Student: How does a nanobody grip a site where acidic side chains, which like to stay in water, lie among greasy ones that favor burial? That is the problem on this antibiotic biosynthesis monooxygenase from Halobacteria.

The target sequence is: MIVLHAVFPINPDKLDEALDLAETMVEASNEEPGVINYRAATDVGAGNLLRFFEQYEDAAAMEAHVESDHFEEFEAALPDLLAGDPDITRFDVESVSDVEL

The starting nanobody, numbered sequentially rather than by an antibody scheme, is: QVQLQESGGGLVQPGGSLRLSCAASGLTVSTYAMGWFRQAPGKEREFVAMIRGKDGSTDYADSVKGRFTISRDNGKNTVYLQMDSLKPEDTAVYYCAASFLGLNPELFARLADSWGQGTQVTVSS

This is the structural model for those sequences.
């Protein structure tokens, strides 16, 4: 299983546009085979940090996502939305378990 | 595991040509942004050329436009840099790189997460 955490610093003047695109990305990406979960959120301390939390079955599923039309549309819009450099972290995960409360 | 292996560097006279190769494993060169950087002694690493995954569009540093050509062979999972009309200023270690995002050369340079070991190119009379 592969997990990505992506952080996109968004220009505050463009935030509504970025959130609309992120919603489209979330909806389309969750329909992809091999995408386990795909979520977007903003940071409570910095509302212009757009964060994606992405879970893929394997590297082939992640590569299929990168080739998707909805990924390309988001990537094409990024230069106009960004206030700074994105930060993307990949986690190669061997096991997952729920934490009992 | 992603691995990028450069080859084809060497010593060449001014005006000569070399072709660098970057063989990739653990990623598909037609999916990712692929490119070349170079670093001369005592200088920062600089962008040379890139090729975008999906549409194969290319960008070049101004200093190499018209002399260098980036291409790929998807069947061999390999990226090439054809270097013509070489100048002493092209002397550097050349690195192959890959990035998940490939919007433009600046983002490519900042977000490249896979790098080769480098191959030396020396242009001298």
């Amino acid at each position: 299983m592969i997990v990505l955490h992506a952080v996109f610093p968004i220009n505050p003047d463009k935030l509504d546009e970025a959130l609309d695109l992120a919603e489209t990305m979330v909806e389309a990406s969750n329909e992809e085979p091999g995408v386990i979960n795909y979520r977007a959120a903003t940071d409570v301390g910095a509302g212009n940090l757009l964060r994606f939390f992405e879970q893929y079955e394997d590297a082939a599923a992640m590569e299929a996502h990168v080739e998707s039309d909805h990924f390309e549309e988001f990537e094409a819009a990024l230069p106009d939305l960004l206030a700074g450099d994105p930060d993307i972290t990949r986690f190669d995960v061997e096991s997952v378990s729920d934490v009992e409360l | 595991q992603v691995q990028l292996q450069e080859s084809g560097g060497g010593l060449v006279q001014p005006g000569g040509s070399l072709r660098l190769s970057c063989a990739a494993s653990g990623l598909t060169v037609s999916t990712y942004a692929m490119g070349w950087f170079r670093q001369a002694p005592g200088k920062e690493r600089e962008f040379v050329a890139m090729i975008r995954g999906k549409d194969g569009s290319t960008d070049y540093a101004d200093s190499v436009k018209g002399r260098f050509t980036i291409s790929r062979d998807n069947g061999k999972n390999t990226v090439y840099l054809q270097m013509d009309s070489l100048k002493p200023e092209d002397t550097a270690v050349y690195y192959c790189a890959a990035s998940f995002l490939g919007l433009n050369p600046e983002l490519f340079a900042r977000l490249a997460d896979s790098w080769g070991q480098g191959t030396q190119v020396t242009v001298s009379s």

Tutor: In general, a binder has to cover nonpolar surface without stranding charged groups away from water or a partner. Nothing here rests on measurement, as structures and outcomes alike are computed. The starting nanobody has no reliably predicted position on the target, so we cannot say what its residues touch.

Student: Is the Y32N variant, in the binder's CDR1 loop, predicted to strengthen or weaken binding?

Tutor: It is predicted to weaken it. An aromatic ring gives way to a small amide, but the binder's placement stays uncertain, so contacts offer no explanation.

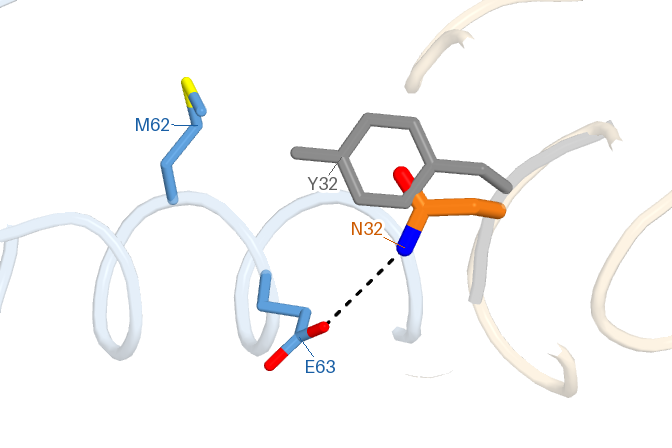
Y32N is shown with target M62 and E63, with the old side chain gray, the new one orange and target residues blue. The close-ups each come from a single predicted structure, whose polar contacts are dashed; only those that persist from model to model count as bonds in the text.

Student: Does L27K, also in CDR1, confer improved recognition of the target?

Tutor: No, predicted recognition worsens. Adding a positive charge here does not settle the binder onto this acidic protein.

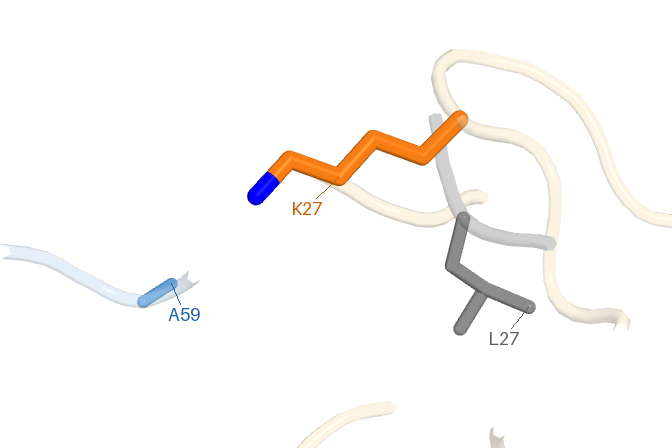
L27K is shown with target A59, the old binder laid onto the new pose.

Student: What is the expected affinity change for L101K, in CDR3?

Tutor: A decrease is expected. Losing a hydrophobic side chain may matter, though there is no trustworthy complex to check that against.

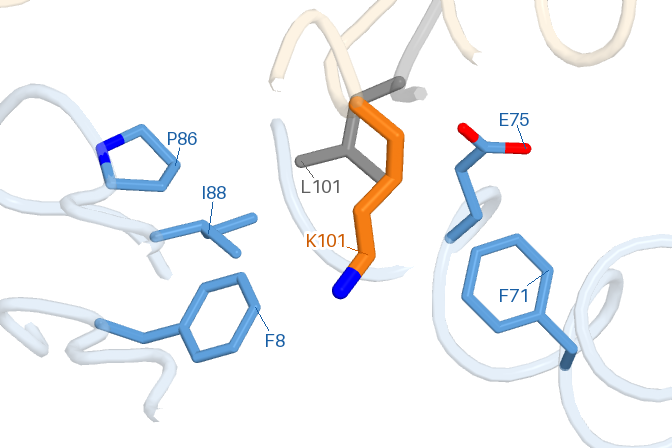
L101K is shown with target F8, F71, E75, P86 and I88.

Student: How does Y32K, back in CDR1, alter recognition?

Tutor: Modelled recognition worsens, and the placement is still unresolved. Both asparagine and lysine fall short of tyrosine, which suggests that its ring is useful.

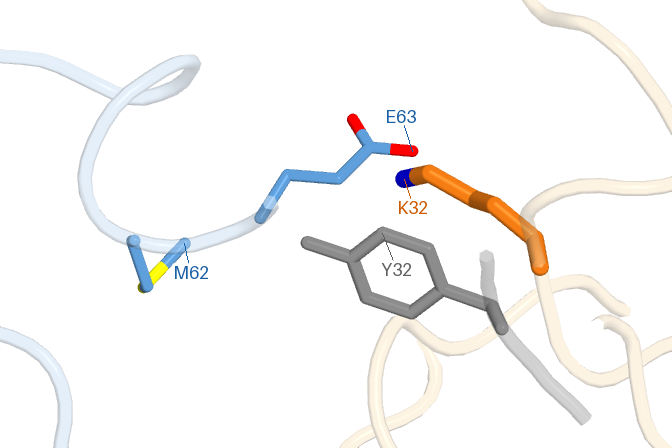
Y32K is shown with target M62 and E63.

Student: Is D55R, a charge reversal in CDR2, predicted to strengthen or weaken binding?

Tutor: The prediction is weaker binding, with no dependable docking. Opposing the target's overall charge is apparently not enough.

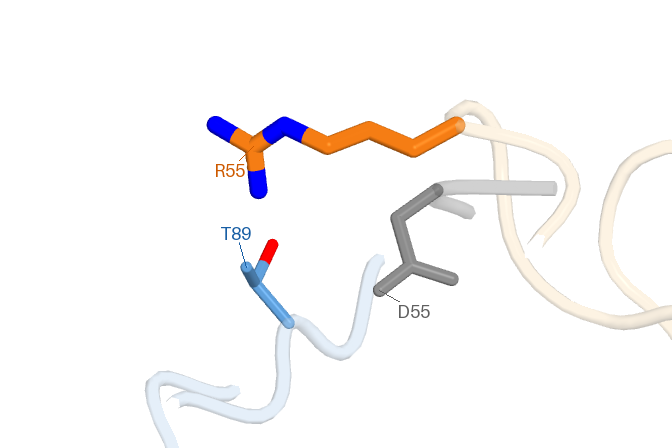
D55R is shown with target T89, the old binder laid onto the new pose.

Student: Does R110I, in CDR3, improve recognition?

Tutor: No, it is predicted to worsen. The swap trades a charge for a branched hydrocarbon, but with the geometry uncertain, the cause stays open.

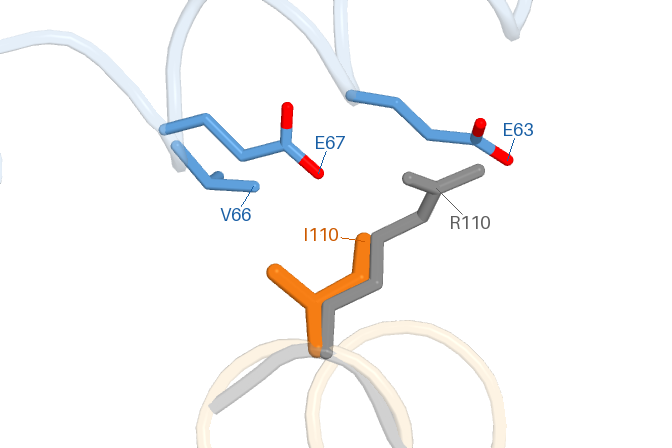
R110I is shown with target E63, V66 and E67, the old binder laid onto the new pose.

Student: What affinity change is expected for L107Q, in the same loop?

Tutor: A predicted decrease, so the starting design remains the parent sequence. No clear binding mode emerges, although glutamine's polarity may be unwelcome here.

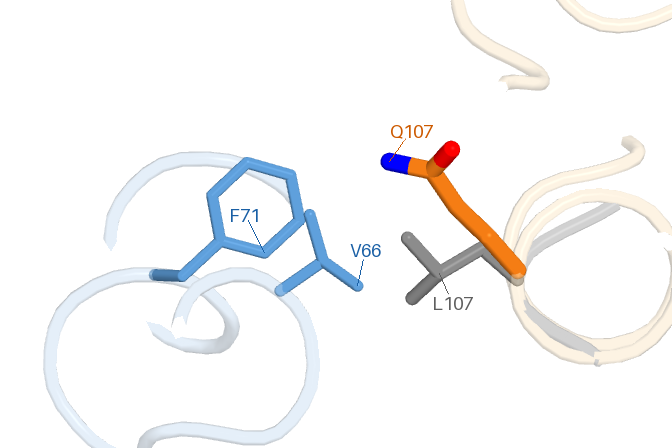
L107Q is shown with target V66 and F71, the old binder laid onto the new pose.

Student: How does L107F alter the way the binder recognises the target?

Tutor: Predicted recognition improves, and the binder now has a credible placement. Its F107 rests against target L82, D85 and P86, in a loop. The broad ring probably offers more nonpolar surface than leucine or glutamine can. This variant becomes the parent sequence.

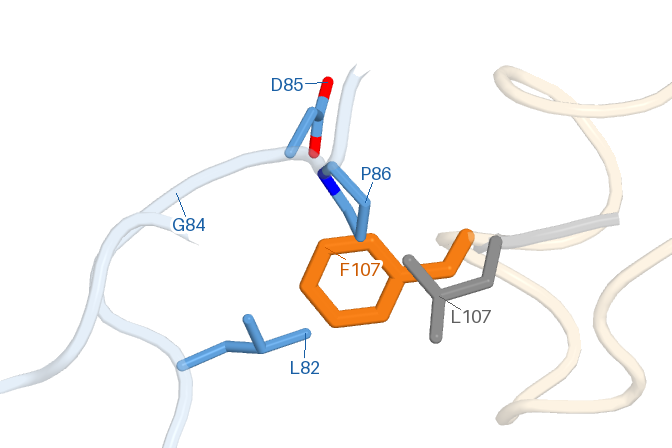
L107F is shown with target L82, G84, D85 and P86.

Student: In CDR2, K54 hydrogen-bonds to the backbone of target E67, forms a salt bridge with D69 and leans on E72. Is K54R predicted to strengthen or weaken binding?

Tutor: Neither; predicted binding stays about the same. Arginine keeps those contacts and adds a salt bridge to target E72. Binder L101 trades target I88 for E75, and binder F100 loses target F71. Either positive side chain seems to serve this acidic patch, and the parent sequence keeps lysine.

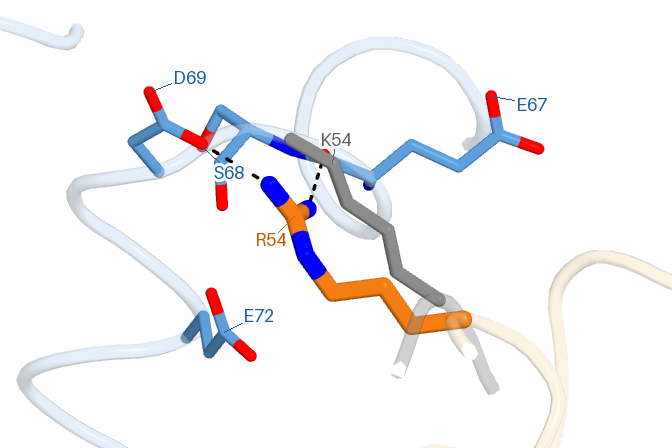
K54R is shown with target E67, S68, D69 and E72.

Student: L101, in CDR3, touches target F8, F71, P86 and I88. Does L101F confer improved recognition?

Tutor: Yes, predicted recognition improves greatly. The ring keeps target F8, F71 and I88, gives up P86, and reaches E75 and L78. It likely fills the largely hydrophobic space between helix and strands more completely.

Other contacts shift too. Binder Y32 gains a hydrogen bond to target E63 and contact with V66, binder F100 exchanges target M62 and F71 for I88, and binder L103 leaves target L78. The parent sequence is now L101F/L107F.

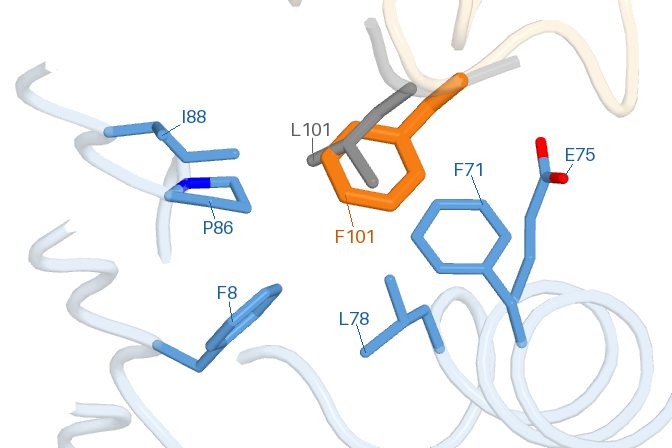
L101F is shown with target F8, F71, E75, L78, P86 and I88.

Student: L111, in CDR3, lies against target D85 and P86. What is the expected affinity change for L111Y?

Tutor: A decrease is expected. Tyrosine keeps both neighbours and adds target L82, so the contacts alone don't explain the loss. Leucine stays.

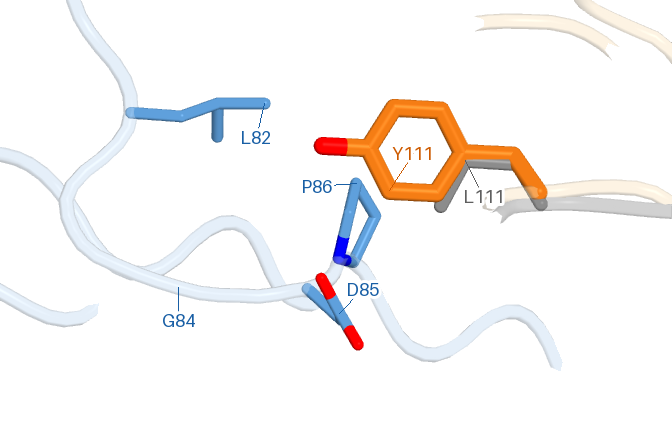
L111Y is shown with target L82, G84, D85 and P86.

Student: L103, in CDR3, touches target A76 and P79, and its backbone hydrogen-bonds to target E75. How does L103V alter recognition?

Tutor: Predicted recognition is essentially unchanged. Valine retains only the contact with target P79, suggesting that the other interactions at this position are dispensable. The parent sequence keeps leucine.

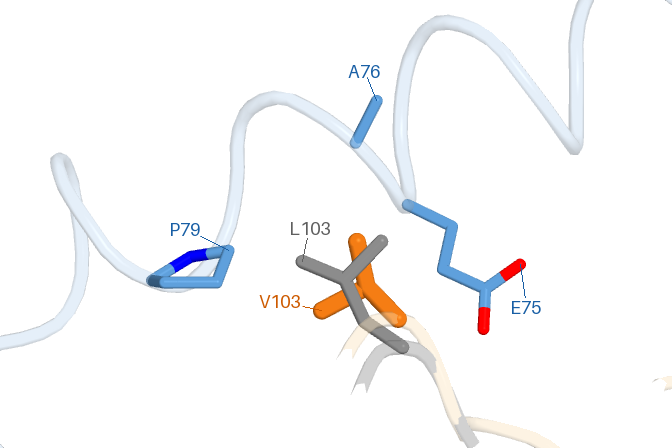
L103V is shown with target E75, A76 and P79.

Student: T31, in CDR1, sits against target E63, V66 and E67, with a hydrogen bond to E67. Is T31V predicted to strengthen or weaken binding?

Tutor: It is predicted to strengthen it. Valine touches the same helical residues without the hydrogen bond, while binder R110 gains one to the backbone of target G84. A methyl in place of the hydroxyl may suit target V66 and the glutamates' carbon stems, and an exposed hydrogen bond often earns little because water competes. The parent sequence becomes T31V/L101F/L107F.

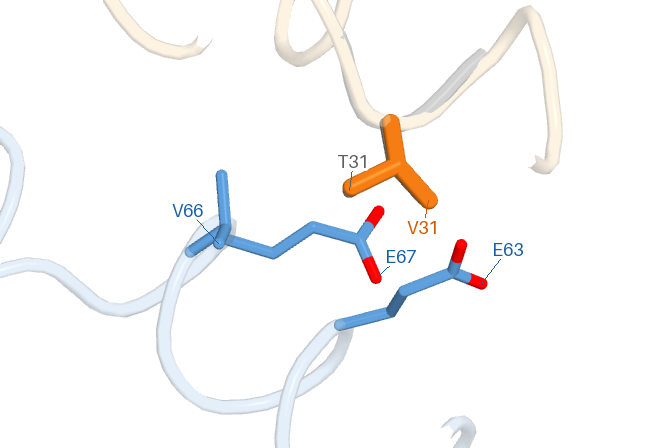
T31V is shown with target E63, V66 and E67.

Student: Binder Y32 now touches target E63 and V66 and hydrogen-bonds to E63. Does Y32S improve recognition?

Tutor: No, modelled recognition worsens sharply, and the binder can no longer be placed reliably. Serine has a hydroxyl but presumably lacks the reach and packing surface of tyrosine. That fits the losses with asparagine and lysine, which also remove the ring.

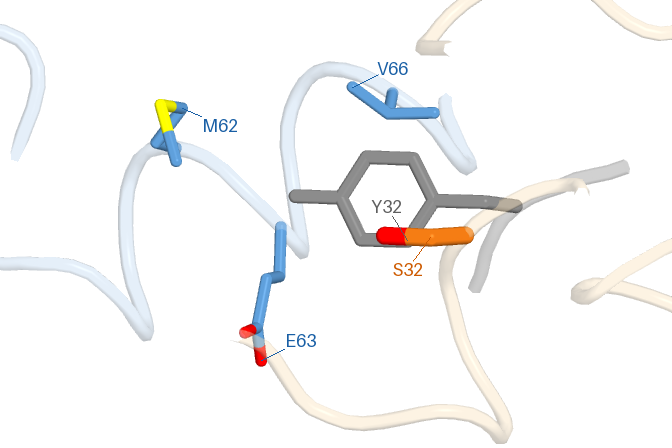
Y32S is shown with target M62, E63 and V66.

Student: F100, in CDR3, contacts target V66 and I88. What affinity change is expected for F100I?

Tutor: A predicted decrease. Isoleucine keeps target V66 but meets F71 instead of I88. Binder Y32 also loses target V66, and binder R110 loses its bond to target G84, so the flat ring may help seat the wider interface.

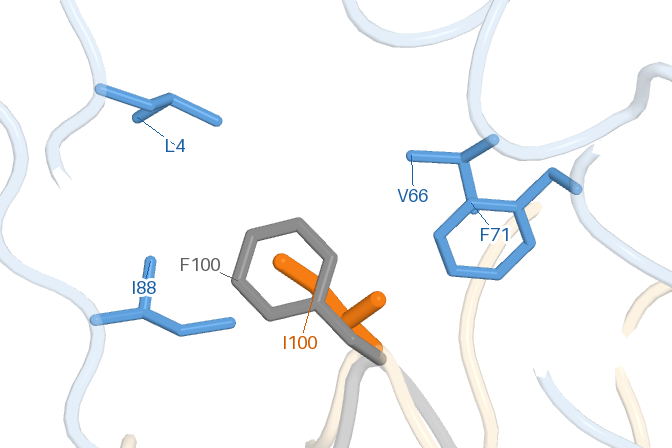
F100I is shown with target L4, V66, F71 and I88.

Student: Binder F101 nestles among target F8, F71, E75, L78 and I88. How does F101H alter recognition?

Tutor: Predicted recognition becomes far worse, and the docking turns uncertain. Histidine is aromatic too, but probably too small and polar for these mostly greasy surroundings.

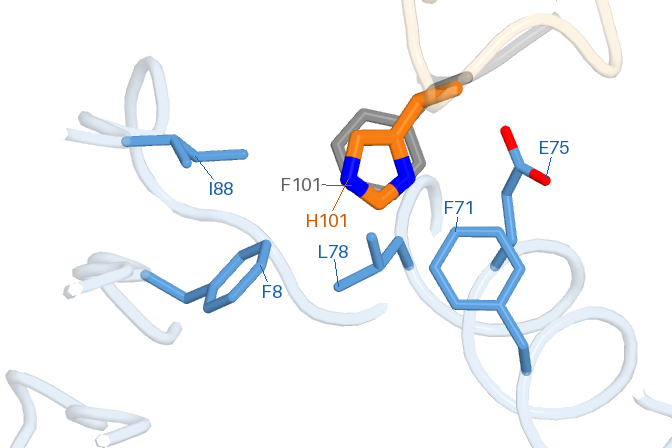
F101H is shown with target F8, F71, E75, L78 and I88.

Student: Starting from that same phenylalanine and its contacts, is F101R predicted to strengthen or weaken binding?

Tutor: It is predicted to weaken it severely, leaving no dependable complex. Despite target E75 nearby, burying a charge is likely costly. Lysine, histidine and arginine all fare poorly here, while phenylalanine outdoes leucine, which points to a need for nonpolar bulk.

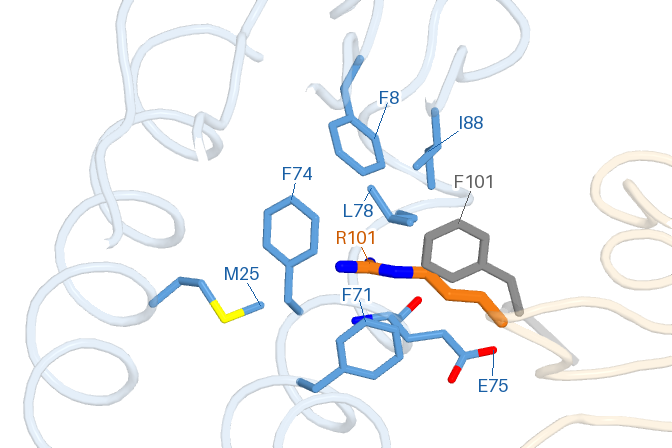
F101R is laid onto the earlier design's pose, with target F8, M25, F71, F74, E75, L78 and I88.

Student: T28, in CDR1, hydrogen-bonds to target E63 through both backbone and side chain. Does T28N confer improved recognition?

Tutor: No, computed recognition is much worse. Asparagine only grazes target E63, and binder Y32 loses its hold on target E63 and V66. Threonine's short reach probably positions the glutamate and CDR1 together in a way the longer amide cannot.

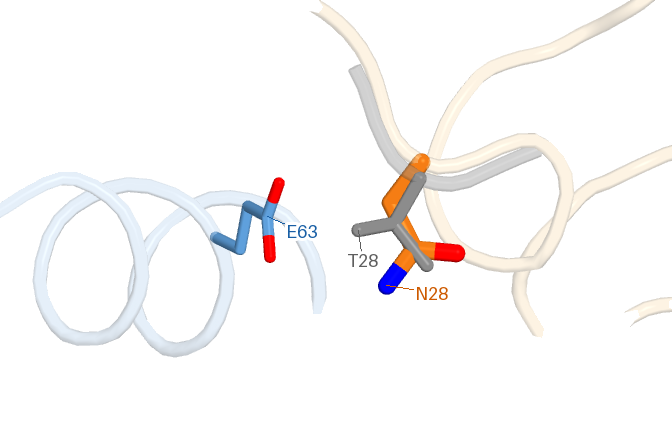
T28N is shown with target E63.

Student: G102, in CDR3, makes a backbone hydrogen bond to target E75. What is the expected affinity change for G102L?

Tutor: A large decrease is expected. Leucine keeps the bond and presses against target E75, and binder F100 gains target L4 and M62. However, binder F101 loses target F71, binder Y32 loses target V66, and binder L103 loses target A76. The added side chain may wedge its neighbours out of place or restrict the loop's shape.

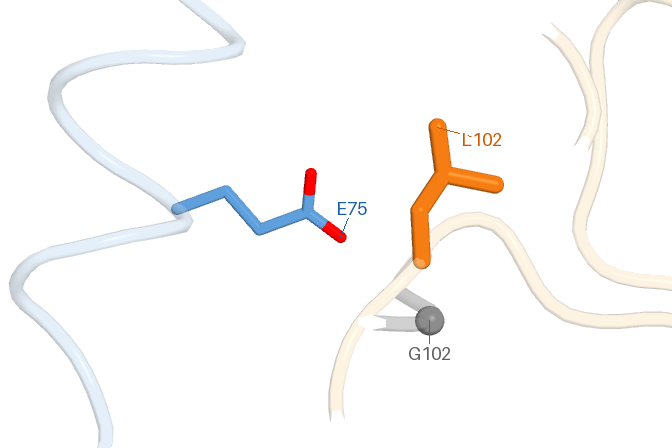
G102L is shown with target E75.

Student: Which design comes out best overall?

Tutor: T31V/L101F/L107F, which has a confidently modelled interface and is predicted to bind far better than the start.

Its sequence is: QVQLQESGGGLVQPGGSLRLSCAASGLTVSVYAMGWFRQAPGKEREFVAMIRGKDGSTDYADSVKGRFTISRDNGKNTVYLQMDSLKPEDTAVYYCAASFFGLNPEFFARLADSWGQGTQVTVSS

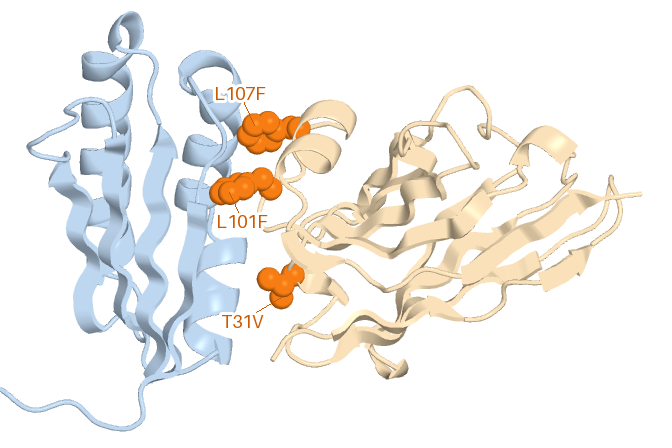
The whole final complex has the target pale blue, the binder pale orange and the side chains that differ from the start as orange spheres.

Student: So what does this target want from a binder?

Tutor: The predictions favor an aromatic core in CDR3. Binder F101 sits among target F8, F71, L78 and I88, and binder F100 spans target V66 and I88. In the final complex, binder F107 covers target L78, P79 and L82. Glycine is favored over leucine at binder position 102, where the backbone meets target E75.

In CDR1, they favor T28 and Y32, both hydrogen-bonded to target E63, and a small nonpolar residue at 31. Around that core, binder K54 pairs with target D69 and E72, binder R110 pairs with target D85, and binder L111 rests on target D85 and P86. There is some latitude, since position 54 tolerates arginine and 103 tolerates valine.

The predictions argue against polar or charged side chains at 101, glutamine at 107, tyrosine at 111, bulk at 102, asparagine at 28, and removing the ring at 32 or 100. They also give no support to adding positive charge merely because the target is acidic, or to assuming that an extra contact means a better fit.